# Designing an antibody Fv against a DUF4926 protein

The target is a DUF4926 domain-containing protein from a Chloroflexia bacterium.

Target sequence: MHEYDIVEVTSDHPELAPGLTSGTRGVIVDLPANSSVAAVEFALSGDIDVFLLDVGQLRPVNASNRQGFDISQD

Starting heavy (HC) and light (LC) chains, each numbered sequentially: VH: EVQLVESGGGLVQPGGSLRLSCAASGFTISNRKMHWVRQAPGKGLEWVAYILPIGGSTDYADSVKGRFTISADTSKNTAYLQMNSLRAEDTAVYYCSRENTVPGFGPGVDYWGQGTLVTVSS VL: DIQMTQSPSSLSASVGDRVTITCRASQAISNHLAWYQQKPGKAPKLLIYAADNLGSGVPSRFSGSGSGTDFTLTISSLQPEDFATYYCQSIYSPPTFGQGTKVEIK

The two are predicted to dock like this:
Amino acid sequence: MHEYDIVEVTSDHPELAPGLTSGTRGVIVDLPANSSVAAVEFALSGDIDVFLLDVGQLRPVNASNRQGFDISQD
Amino acid sequence: EVQLVESGGGLVQPGGSLRLSCAASGFTISNRKMHWVRQAPGKGLEWVAYILPIGGSTDYADSVKGRFTISADTSKNTAYLQMNSLRAEDTAVYYCSRENTVPGFGPGVDYWGQGTLVTVSS
Amino acid sequence: DIQMTQSPSSLSASVGDRVTITCRASQAISNHLAWYQQKPGKAPKLLIYAADNLGSGVPSRFSGSGSGTDFTLTISSLQPEDFATYYCQSIYSPPTFGQGTKVEIK
């Protein structure tokens, strides 16, 4: 996993946001070297939110699933 | 609508200190990487530091590590660069900039302030 | 750290010319490369993000290409307002800039 990879969460995270459910896609915006914690950007209900998530809670999105995905509207 | 306004530049003696401010409007800095980039007179661009205010992640160019500290105050929507032990080679225009994110394409730095001049001279 | 090497350091061209500027990264950076334009006395402006995407309001005569280590900025038909200095940047941490390419009127 690298900075700016597209990922999805593997479980629900209602403690972070109601709409952050398993399979929700985001972009890693920060992953320091030797860190297990990533900052991940999500577009939830029209808002852009960044949450800190353990890389073990994330799964990379393969290239065939990236078509049509865009969480940045800025 | 998006604006970045740098301030705090000026003339300072070698060994001195300055604090630069970057006041943001039109967006909230809390979840964006905010960068300082400098340009010495007649020279190219040099990245200095960034902060991602959520989580507090920072990084610095080797030329400024140990001397400069980047920080953010999200209640004021402002990023700061504390510059200590200033040297003549730190003389530059200092720009503040915002990193944007585009899924699957990688980000660029999309908005820049006007810059603030720091002159380190005896 | 990733070193970014631009070529040429400067060039002279006429209005209407096709201009090509190259940027080489010291290690692979995928498509995580941006191009900027800077005019004298002004802040840089984002031209290209993610190697080949036009920034907001950027004319279509600008295009970017490449991935990995070798990248190109092309201006298909140079206009008077395009005389400027151009920089590439790796976006990976630490996000380093190339040395710049000054495009001057012939």

Every structure and binding outcome here is computed, not measured.

## CDR-H3 and its neighbours

Step 1. What do HC Leu52Ile, Thr101Tyr and Asp110Leu do together? Leu52 lies against target Asp30, Thr101 touches target Val29 and hydrogen-bonds to Glu41, and Asp110 sits near the like-charged target Asp74.

Result: By the model, the variant is much less likely to bind than the starting design, which remains the incumbent. It cannot be placed reliably on the target. Tyrosine may be too bulky here, but no substitution is isolated.

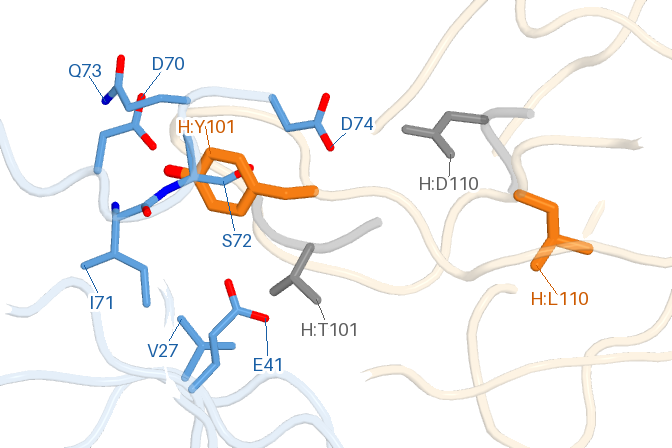
HC Thr101Tyr and Asp110Leu, overlaid on the earlier pose near target Glu41 and Asp74, with old side chains gray, new ones orange and target residues blue. In every panel, a dashed line is a polar contact in that particular model; the text counts only contacts that most of the models share.

Step 2. How do HC Gly55Lys and Thr101Leu fare? Gly55, in CDR-H2, grazes target Leu52, while Thr101 meets target Val29 and Glu41.

Result: Predicted binding becomes less likely, and the incumbent stays. The binding orientation is again uncertain. Crowding at 101 or a charge beside a hydrophobic target residue could be responsible.

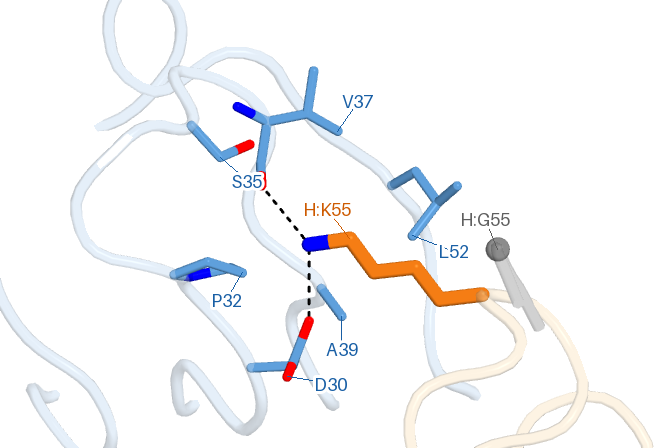
HC Gly55Lys near target Asp30, Pro32 and Leu52.

Step 3. What about HC Arg98Ile, Gly106Asp and Pro107Trp? Arg98 forms a salt bridge with target Asp74, Gly106 has no lasting contact, and Pro107 rests on target Tyr4.

Result: The model finds binding about as likely, so nothing is kept. The binder shifts, and none of the new residues holds onto the target. HC Thr101 loses its contacts and HC Asn31 its hydrogen bond, while LC Tyr92 gains target His2. The Arg98 salt bridge appears dispensable.

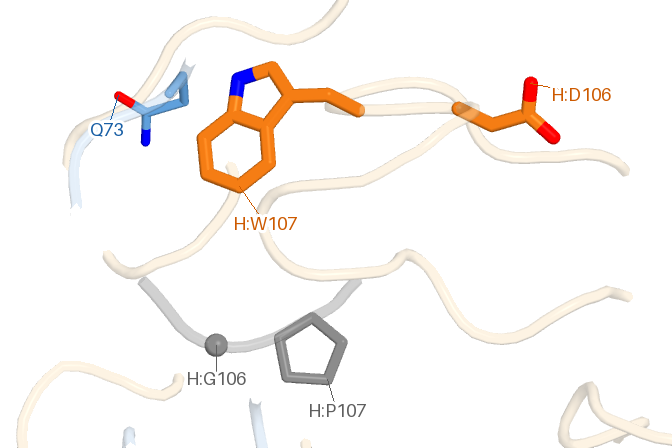
HC Pro107Trp and Gly106Asp near target Gln73, with the old binder overlaid on the new pose.

Step 4. What follows from HC Arg98Asn and Thr101Asn with LC Ile91Leu? Arg98 pairs with target Asp74, Thr101 meets target Val29 and Glu41, and Ile91 leans on target Tyr4.

Result: The computed likelihood of binding holds level, and the incumbent stands. Neither asparagine makes a stable contact, while LC Leu91 keeps Tyr4. In a shifted pose, HC Val102, Pro103 and Phe105 pick up target Val29, Tyr4 and Glu41 respectively, perhaps compensating.

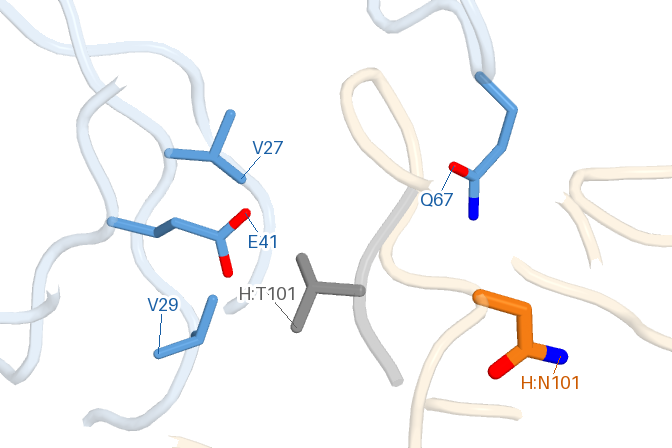
HC Thr101Asn near target Val27, Val29 and Glu41.

Step 5. What happens with HC Thr101Val and Val102Ile? Thr101 offers its hydroxyl to target Glu41 and touches Val29, whereas Val102 has no persistent partner.

Result: This variant is more likely to bind, by the model, and becomes the incumbent. HC Val101 nestles against target Tyr4, Val27 and Val29, and HC Ile102 brushes Glu41 and Phe69. Valine has threonine's shape with a methyl in place of the hydroxyl, which plausibly suits this hydrophobic patch better than a hydrogen bond does. The credit belongs to the pair.

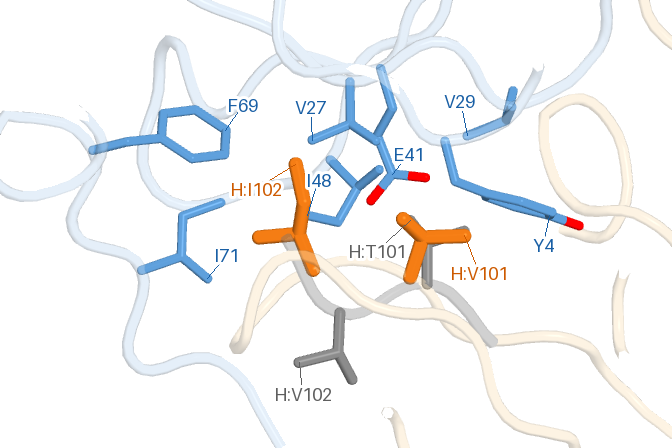
HC Thr101Val and Val102Ile among target Tyr4, Val27, Val29 and Phe69.

Step 6. How does the incumbent take HC Asn100Gly and Ile102Val? Asn100 makes no regular contact, and Ile102 only skims target Glu41 and Phe69.

Result: The model rates it less likely to bind, so both are dropped. HC Val102 actually packs against target Val27 and Glu41, so contacts do not explain the decline. Glycine at 100 may loosen the loop.

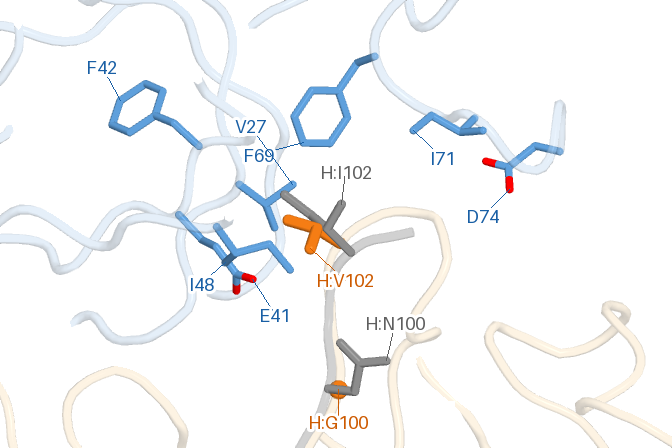
HC Ile102Val and Asn100Gly near target Val27, Glu41 and Phe69.

Step 7. What does HC Pro103Gly do alone? In the incumbent, this proline rests against target Ile71.

Result: Binding is predicted to be about as likely, and proline stays. HC Gly103 grazes target Asp70 and Ser72, while HC Ile102 gains target Phe42, possibly offsetting the lost packing.

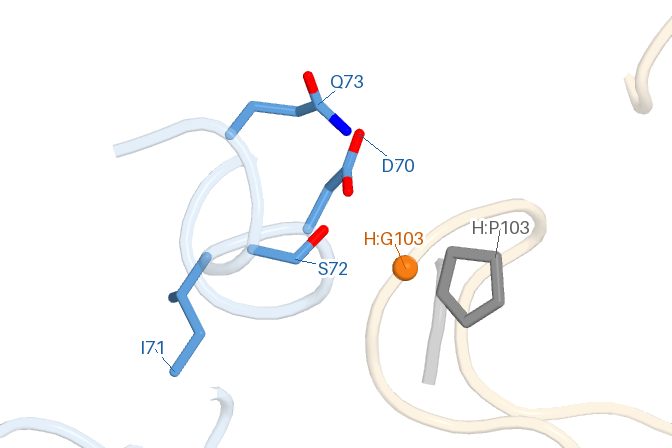
HC Pro103Gly beside target Asp70, Ile71 and Ser72.

Step 8. What comes of HC Ile102Val, Phe105Leu and Pro107Arg? Ile102 lightly touches target Glu41 and Phe69, Phe105 brushes Phe69, and Pro107 sits on target Tyr4.

Result: Far less likely to bind, by the model, this variant is discarded. HC Arg107 keeps Tyr4 and forms a salt bridge with Glu41, but the binder shifts and HC Val101 leaves target Val27 and Val29. The ion pair seems a poor trade for that hydrophobic packing.

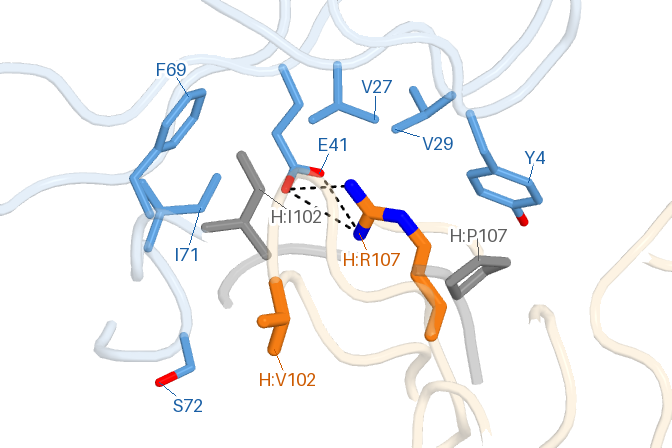
HC Pro107Arg and Ile102Val near target Tyr4, Val29 and Glu41.

## Around CDR-H2 and CDR-L3

Step 9. How do HC Leu52Gln and Ile54Leu play out? HC Leu52 lies against target Asp30, and Ile54 against target Val50.

Result: The prediction moves to less likely to bind, leaving the incumbent in place. Both positions keep their partners, with HC Gln52 adding target Ala39 and HC Leu54 adding target Phe51 and Leu52. However, LC Tyr92 loses its packing on target Glu3, and LC Ser93 its backbone hydrogen bond there. Those distant losses may outweigh the local gains.

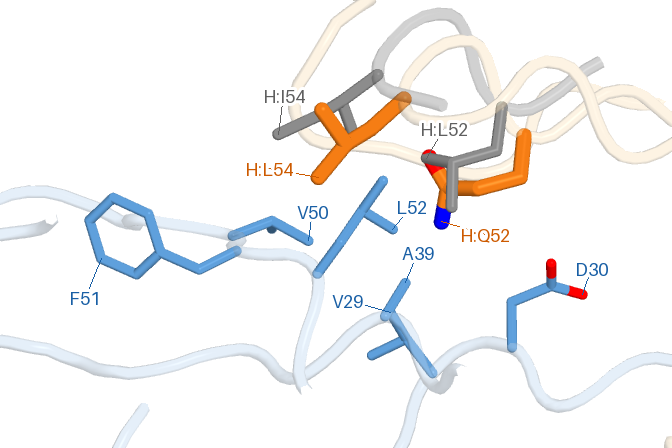
HC Ile54Leu and Leu52Gln near target Asp30, Ala39 and Val50.

Step 10. What is the effect of LC Ile91Leu by itself? The isoleucine, in CDR-L3, presses on target Tyr4.

Result: The model judges it more likely to bind, making it the new incumbent. LC Leu91 touches the same tyrosine, so the contacts offer no explanation. Leucine branches farther from the backbone and may fit the ring more comfortably.

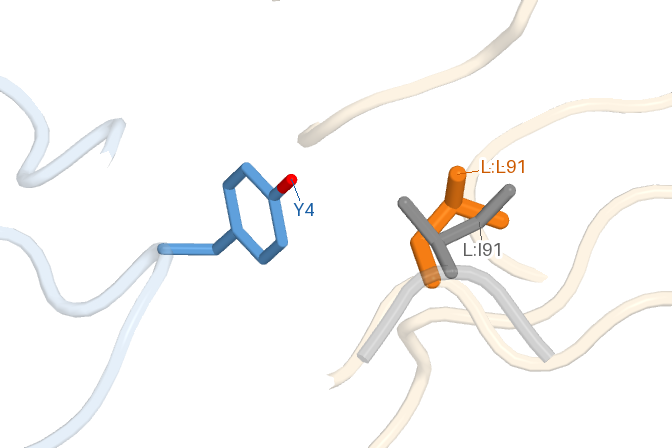
LC Ile91Leu beside target Tyr4.

Step 11. Does HC Ser30Asn matter? This CDR-H1 serine has no lasting contact with the target.

Result: Modelled binding is neither more nor less likely, and serine is retained. Asparagine also stays clear of the target, which probably explains the indifference.

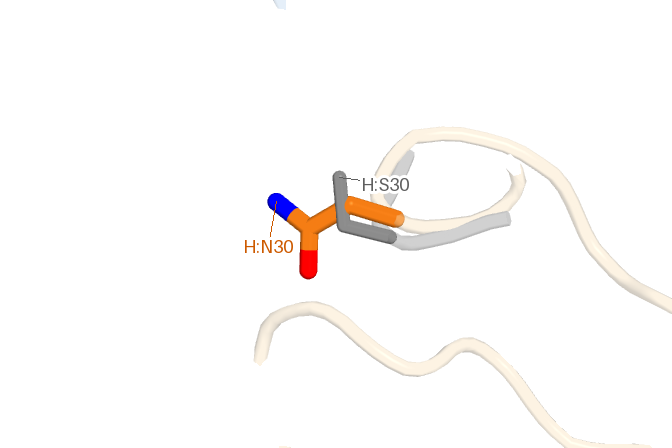
HC Ser30Asn, with no target residue close enough to draw.

Step 12. What do HC Gly55Leu and Pro103Gly do alongside LC Tyr92Gly? Gly55 grazes target Leu52, Pro103 rests on target Ile71, and Tyr92 covers target Glu3 and Tyr4.

Result: This combination is less likely to bind, by the model, and is set aside. In a shifted pose, HC Leu55 reaches target Asp30, Pro32 and Leu52, and HC Tyr50 engages Asp30. But LC Gly92 holds nothing, LC Ser93 loses its backbone bond to Glu3, and HC Ile54 leaves target Val50. Removing the aromatic ring is a plausible cost.

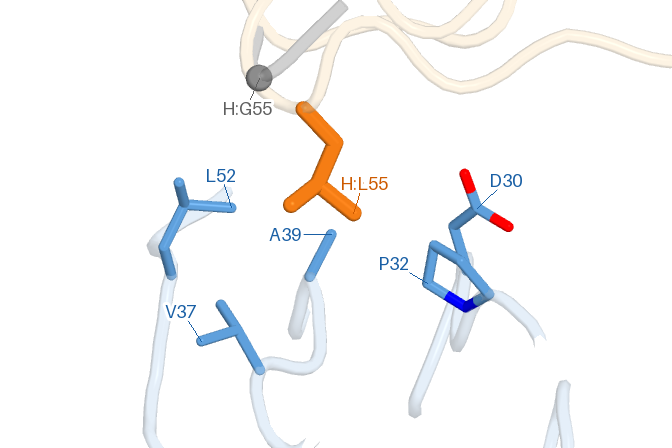
HC Gly55Leu near target Asp30, Pro32 and Leu52.

## The CDR-H3 tip and surrounding loops

Step 13. Where do HC Gly104Arg and LC Leu91Val lead? Gly104 skims target Arg66, Phe69 and Ile71, and Leu91 leans on target Tyr4.

Result: Binding becomes much less likely in the model, so the incumbent holds. HC Arg104 forms a salt bridge with target Asp74, and LC Val91 keeps Tyr4 and adds a backbone hydrogen bond. The pose moves, however, and HC Pro107 comes off Tyr4. Reaching for Asp74 may displace the loop, though the smaller valine could also contribute.

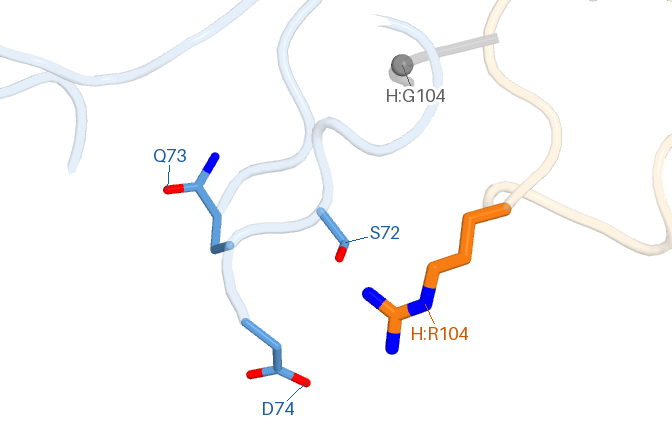
HC Gly104Arg near target Gln73 and Asp74, with the old binder overlaid on the new pose.

Step 14. What about HC Val101Phe with LC Asn53Tyr? Val101 sits among target Tyr4, Val27 and Val29, while Asn53 has no stable partner.

Result: The model calls the pair less likely to bind, and neither is kept. HC Phe101 loses Val29, and HC Glu99 stops packing on Tyr4. LC Tyr53 brushes target Arg66, which gains a salt bridge with LC Asp52. Together with the tyrosine and leucine variants, this suggests limited room at 101.

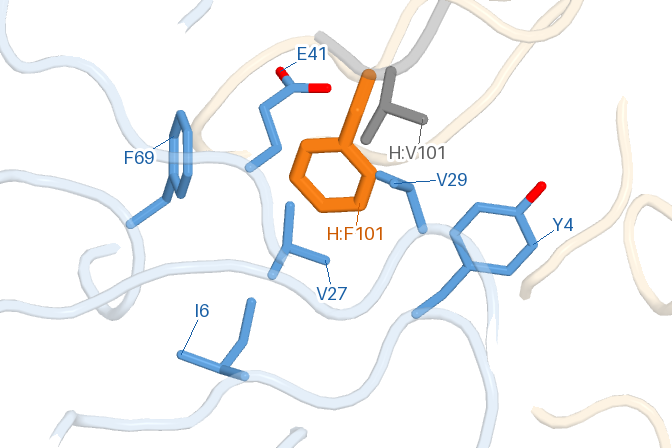
HC Val101Phe among target Tyr4, Val27 and Val29.

Step 15. How do HC Asn31Thr, Gly55Leu and Pro103Gly work together? Asn31 touches target Val50, Gly55 grazes target Leu52, and Pro103 lies on target Ile71.

Result: The trio is predicted to be more likely to bind and takes over as incumbent. HC Thr31 keeps Val50, and HC Leu55 packs against target Pro32 and Leu52. The binder shifts, letting HC Tyr50 hydrogen-bond to and lean on target Asp30, although LC Ser93 loses a hydrogen bond to Glu3. Leucine probably fills hydrophobic space that glycine leaves empty. Step 12 shares two of these substitutions, so keeping LC Tyr92, adding HC Thr31, or both makes the difference.

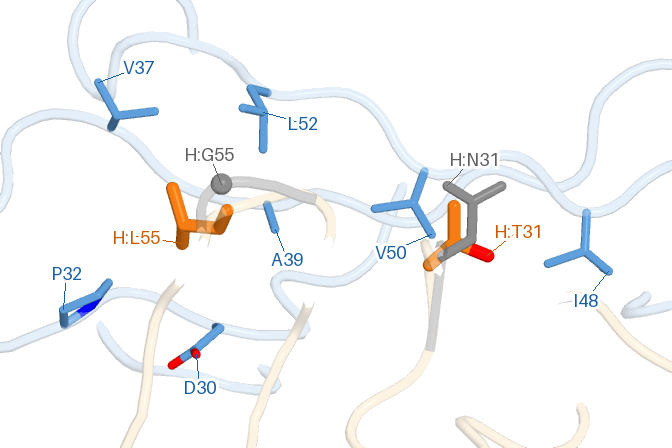
HC Gly55Leu and Asn31Thr near target Pro32, Val50 and Leu52.

Step 16. What changes with HC Phe105Leu and LC Ala50Asn? Both original residues make only glancing contact with target Arg66.

Result: By the model, the chance of binding is essentially unchanged, so the incumbent continues. Neither replacement stays in touch with the target, suggesting those contacts contribute little.

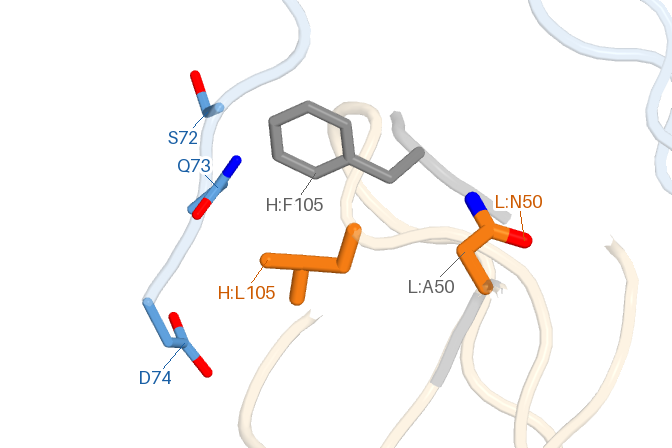
HC Phe105Leu and LC Ala50Asn near target Ser72, Gln73 and Asp74, with the old binder overlaid on the new pose.

Step 17. What happens with HC Gly104Leu and Phe105Gly? Gly104 skims target Ile6, Val27, Arg66, Phe69 and Ile71, and Phe105 brushes Arg66.

Result: The variant comes out more likely to bind in the model and becomes the incumbent. HC Leu104 has no lasting contact, and HC Gly105 only grazes Phe69. As the pose adjusts, backbone hydrogen bonds form from HC Ile102 to target Glu41 and from LC Leu91 to target Tyr4, and LC Ser93 regains its bond to Glu3. Moving the glycine may reshape the loop so that other residues seat better.

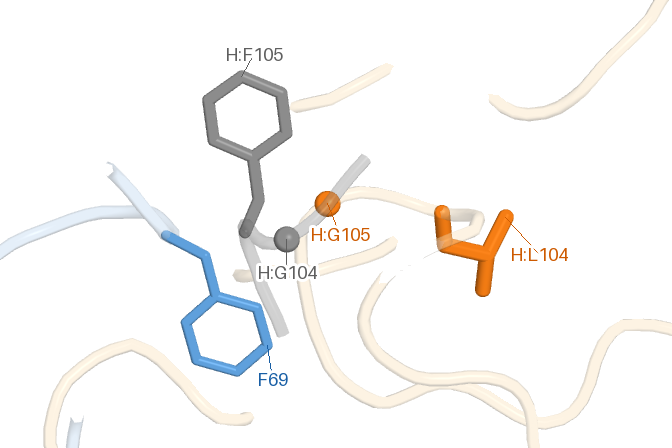
HC Phe105Gly and Gly104Leu near target Phe69, with the old binder overlaid on the new pose.

## CDR-H2 beside target Asp30

Step 18. What does HC Tyr50Glu do? The tyrosine both hydrogen-bonds to target Asp30 and packs against it.

Result: Glutamate makes the design less likely to bind, by the model, and tyrosine stays. HC Glu50 puts a negative charge near target Glu3 and Asp30, and LC Tyr92 loses target His2. Repulsion and the loss of tyrosine's contacts are the likely causes.

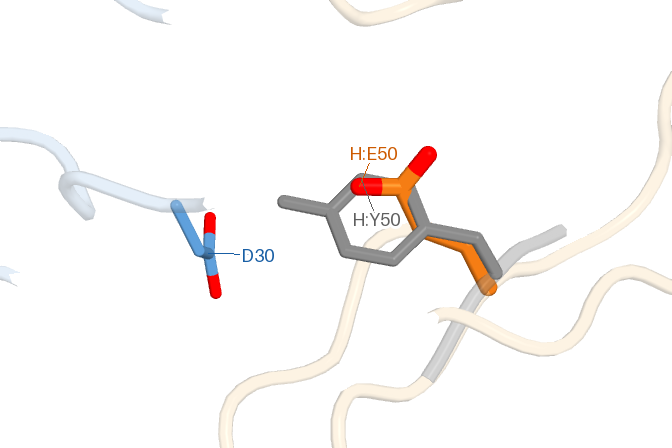
HC Tyr50Glu beside target Asp30.

## What the target wants

The best design overall comes from step 17 and is predicted, with a confidently modelled interface, to be far more likely to bind than the start. It carries HC Asn31Thr, Gly55Leu, Thr101Val, Val102Ile, Pro103Gly, Gly104Leu and Phe105Gly, plus LC Ile91Leu.

Its sequence: VH: EVQLVESGGGLVQPGGSLRLSCAASGFTISTRKMHWVRQAPGKGLEWVAYILPILGSTDYADSVKGRFTISADTSKNTAYLQMNSLRAEDTAVYYCSRENVIGLGGPGVDYWGQGTLVTVSS VL: DIQMTQSPSSLSASVGDRVTITCRASQAISNHLAWYQQKPGKAPKLLIYAADNLGSGVPSRFSGSGSGTDFTLTISSLQPEDFATYYCQSLYSPPTFGQGTKVEIK

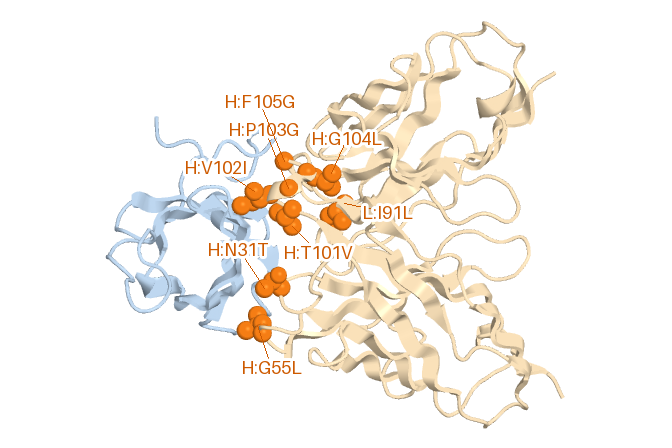
The whole final complex, with the target pale blue, the binder pale orange and side chains that differ from the start as orange spheres.

The predictions favor compact hydrophobic side chains on the target's strands. HC Val101 fits among target Tyr4, Val27, Val29 and Phe69, while HC Ile102 spans Val27, Glu41, Phe42, Ile48 and Ile71. Target Tyr4 is further enclosed by HC Pro107 and LC His32, Leu91 and Tyr92, with a hydrogen bond from HC Glu99. LC Tyr92 and Ser93 also secure target Glu3.

Around target Asp30, the favored design offers a positive charge from HC Lys33, hydroxyls from HC Tyr50 and Ser57, and packing from HC Leu52. Nearby, HC Thr31 and Ile54 cover target Val50, and HC Leu55 covers target Pro32 and Leu52.

The predictions argue against an acidic residue at HC 50. Less certainly, since these changes come in combinations, they disfavor large side chains at HC 101, removing the ring at LC 92, and arginines at HC 104 or 107, whose new salt bridges come with lost hydrophobic packing.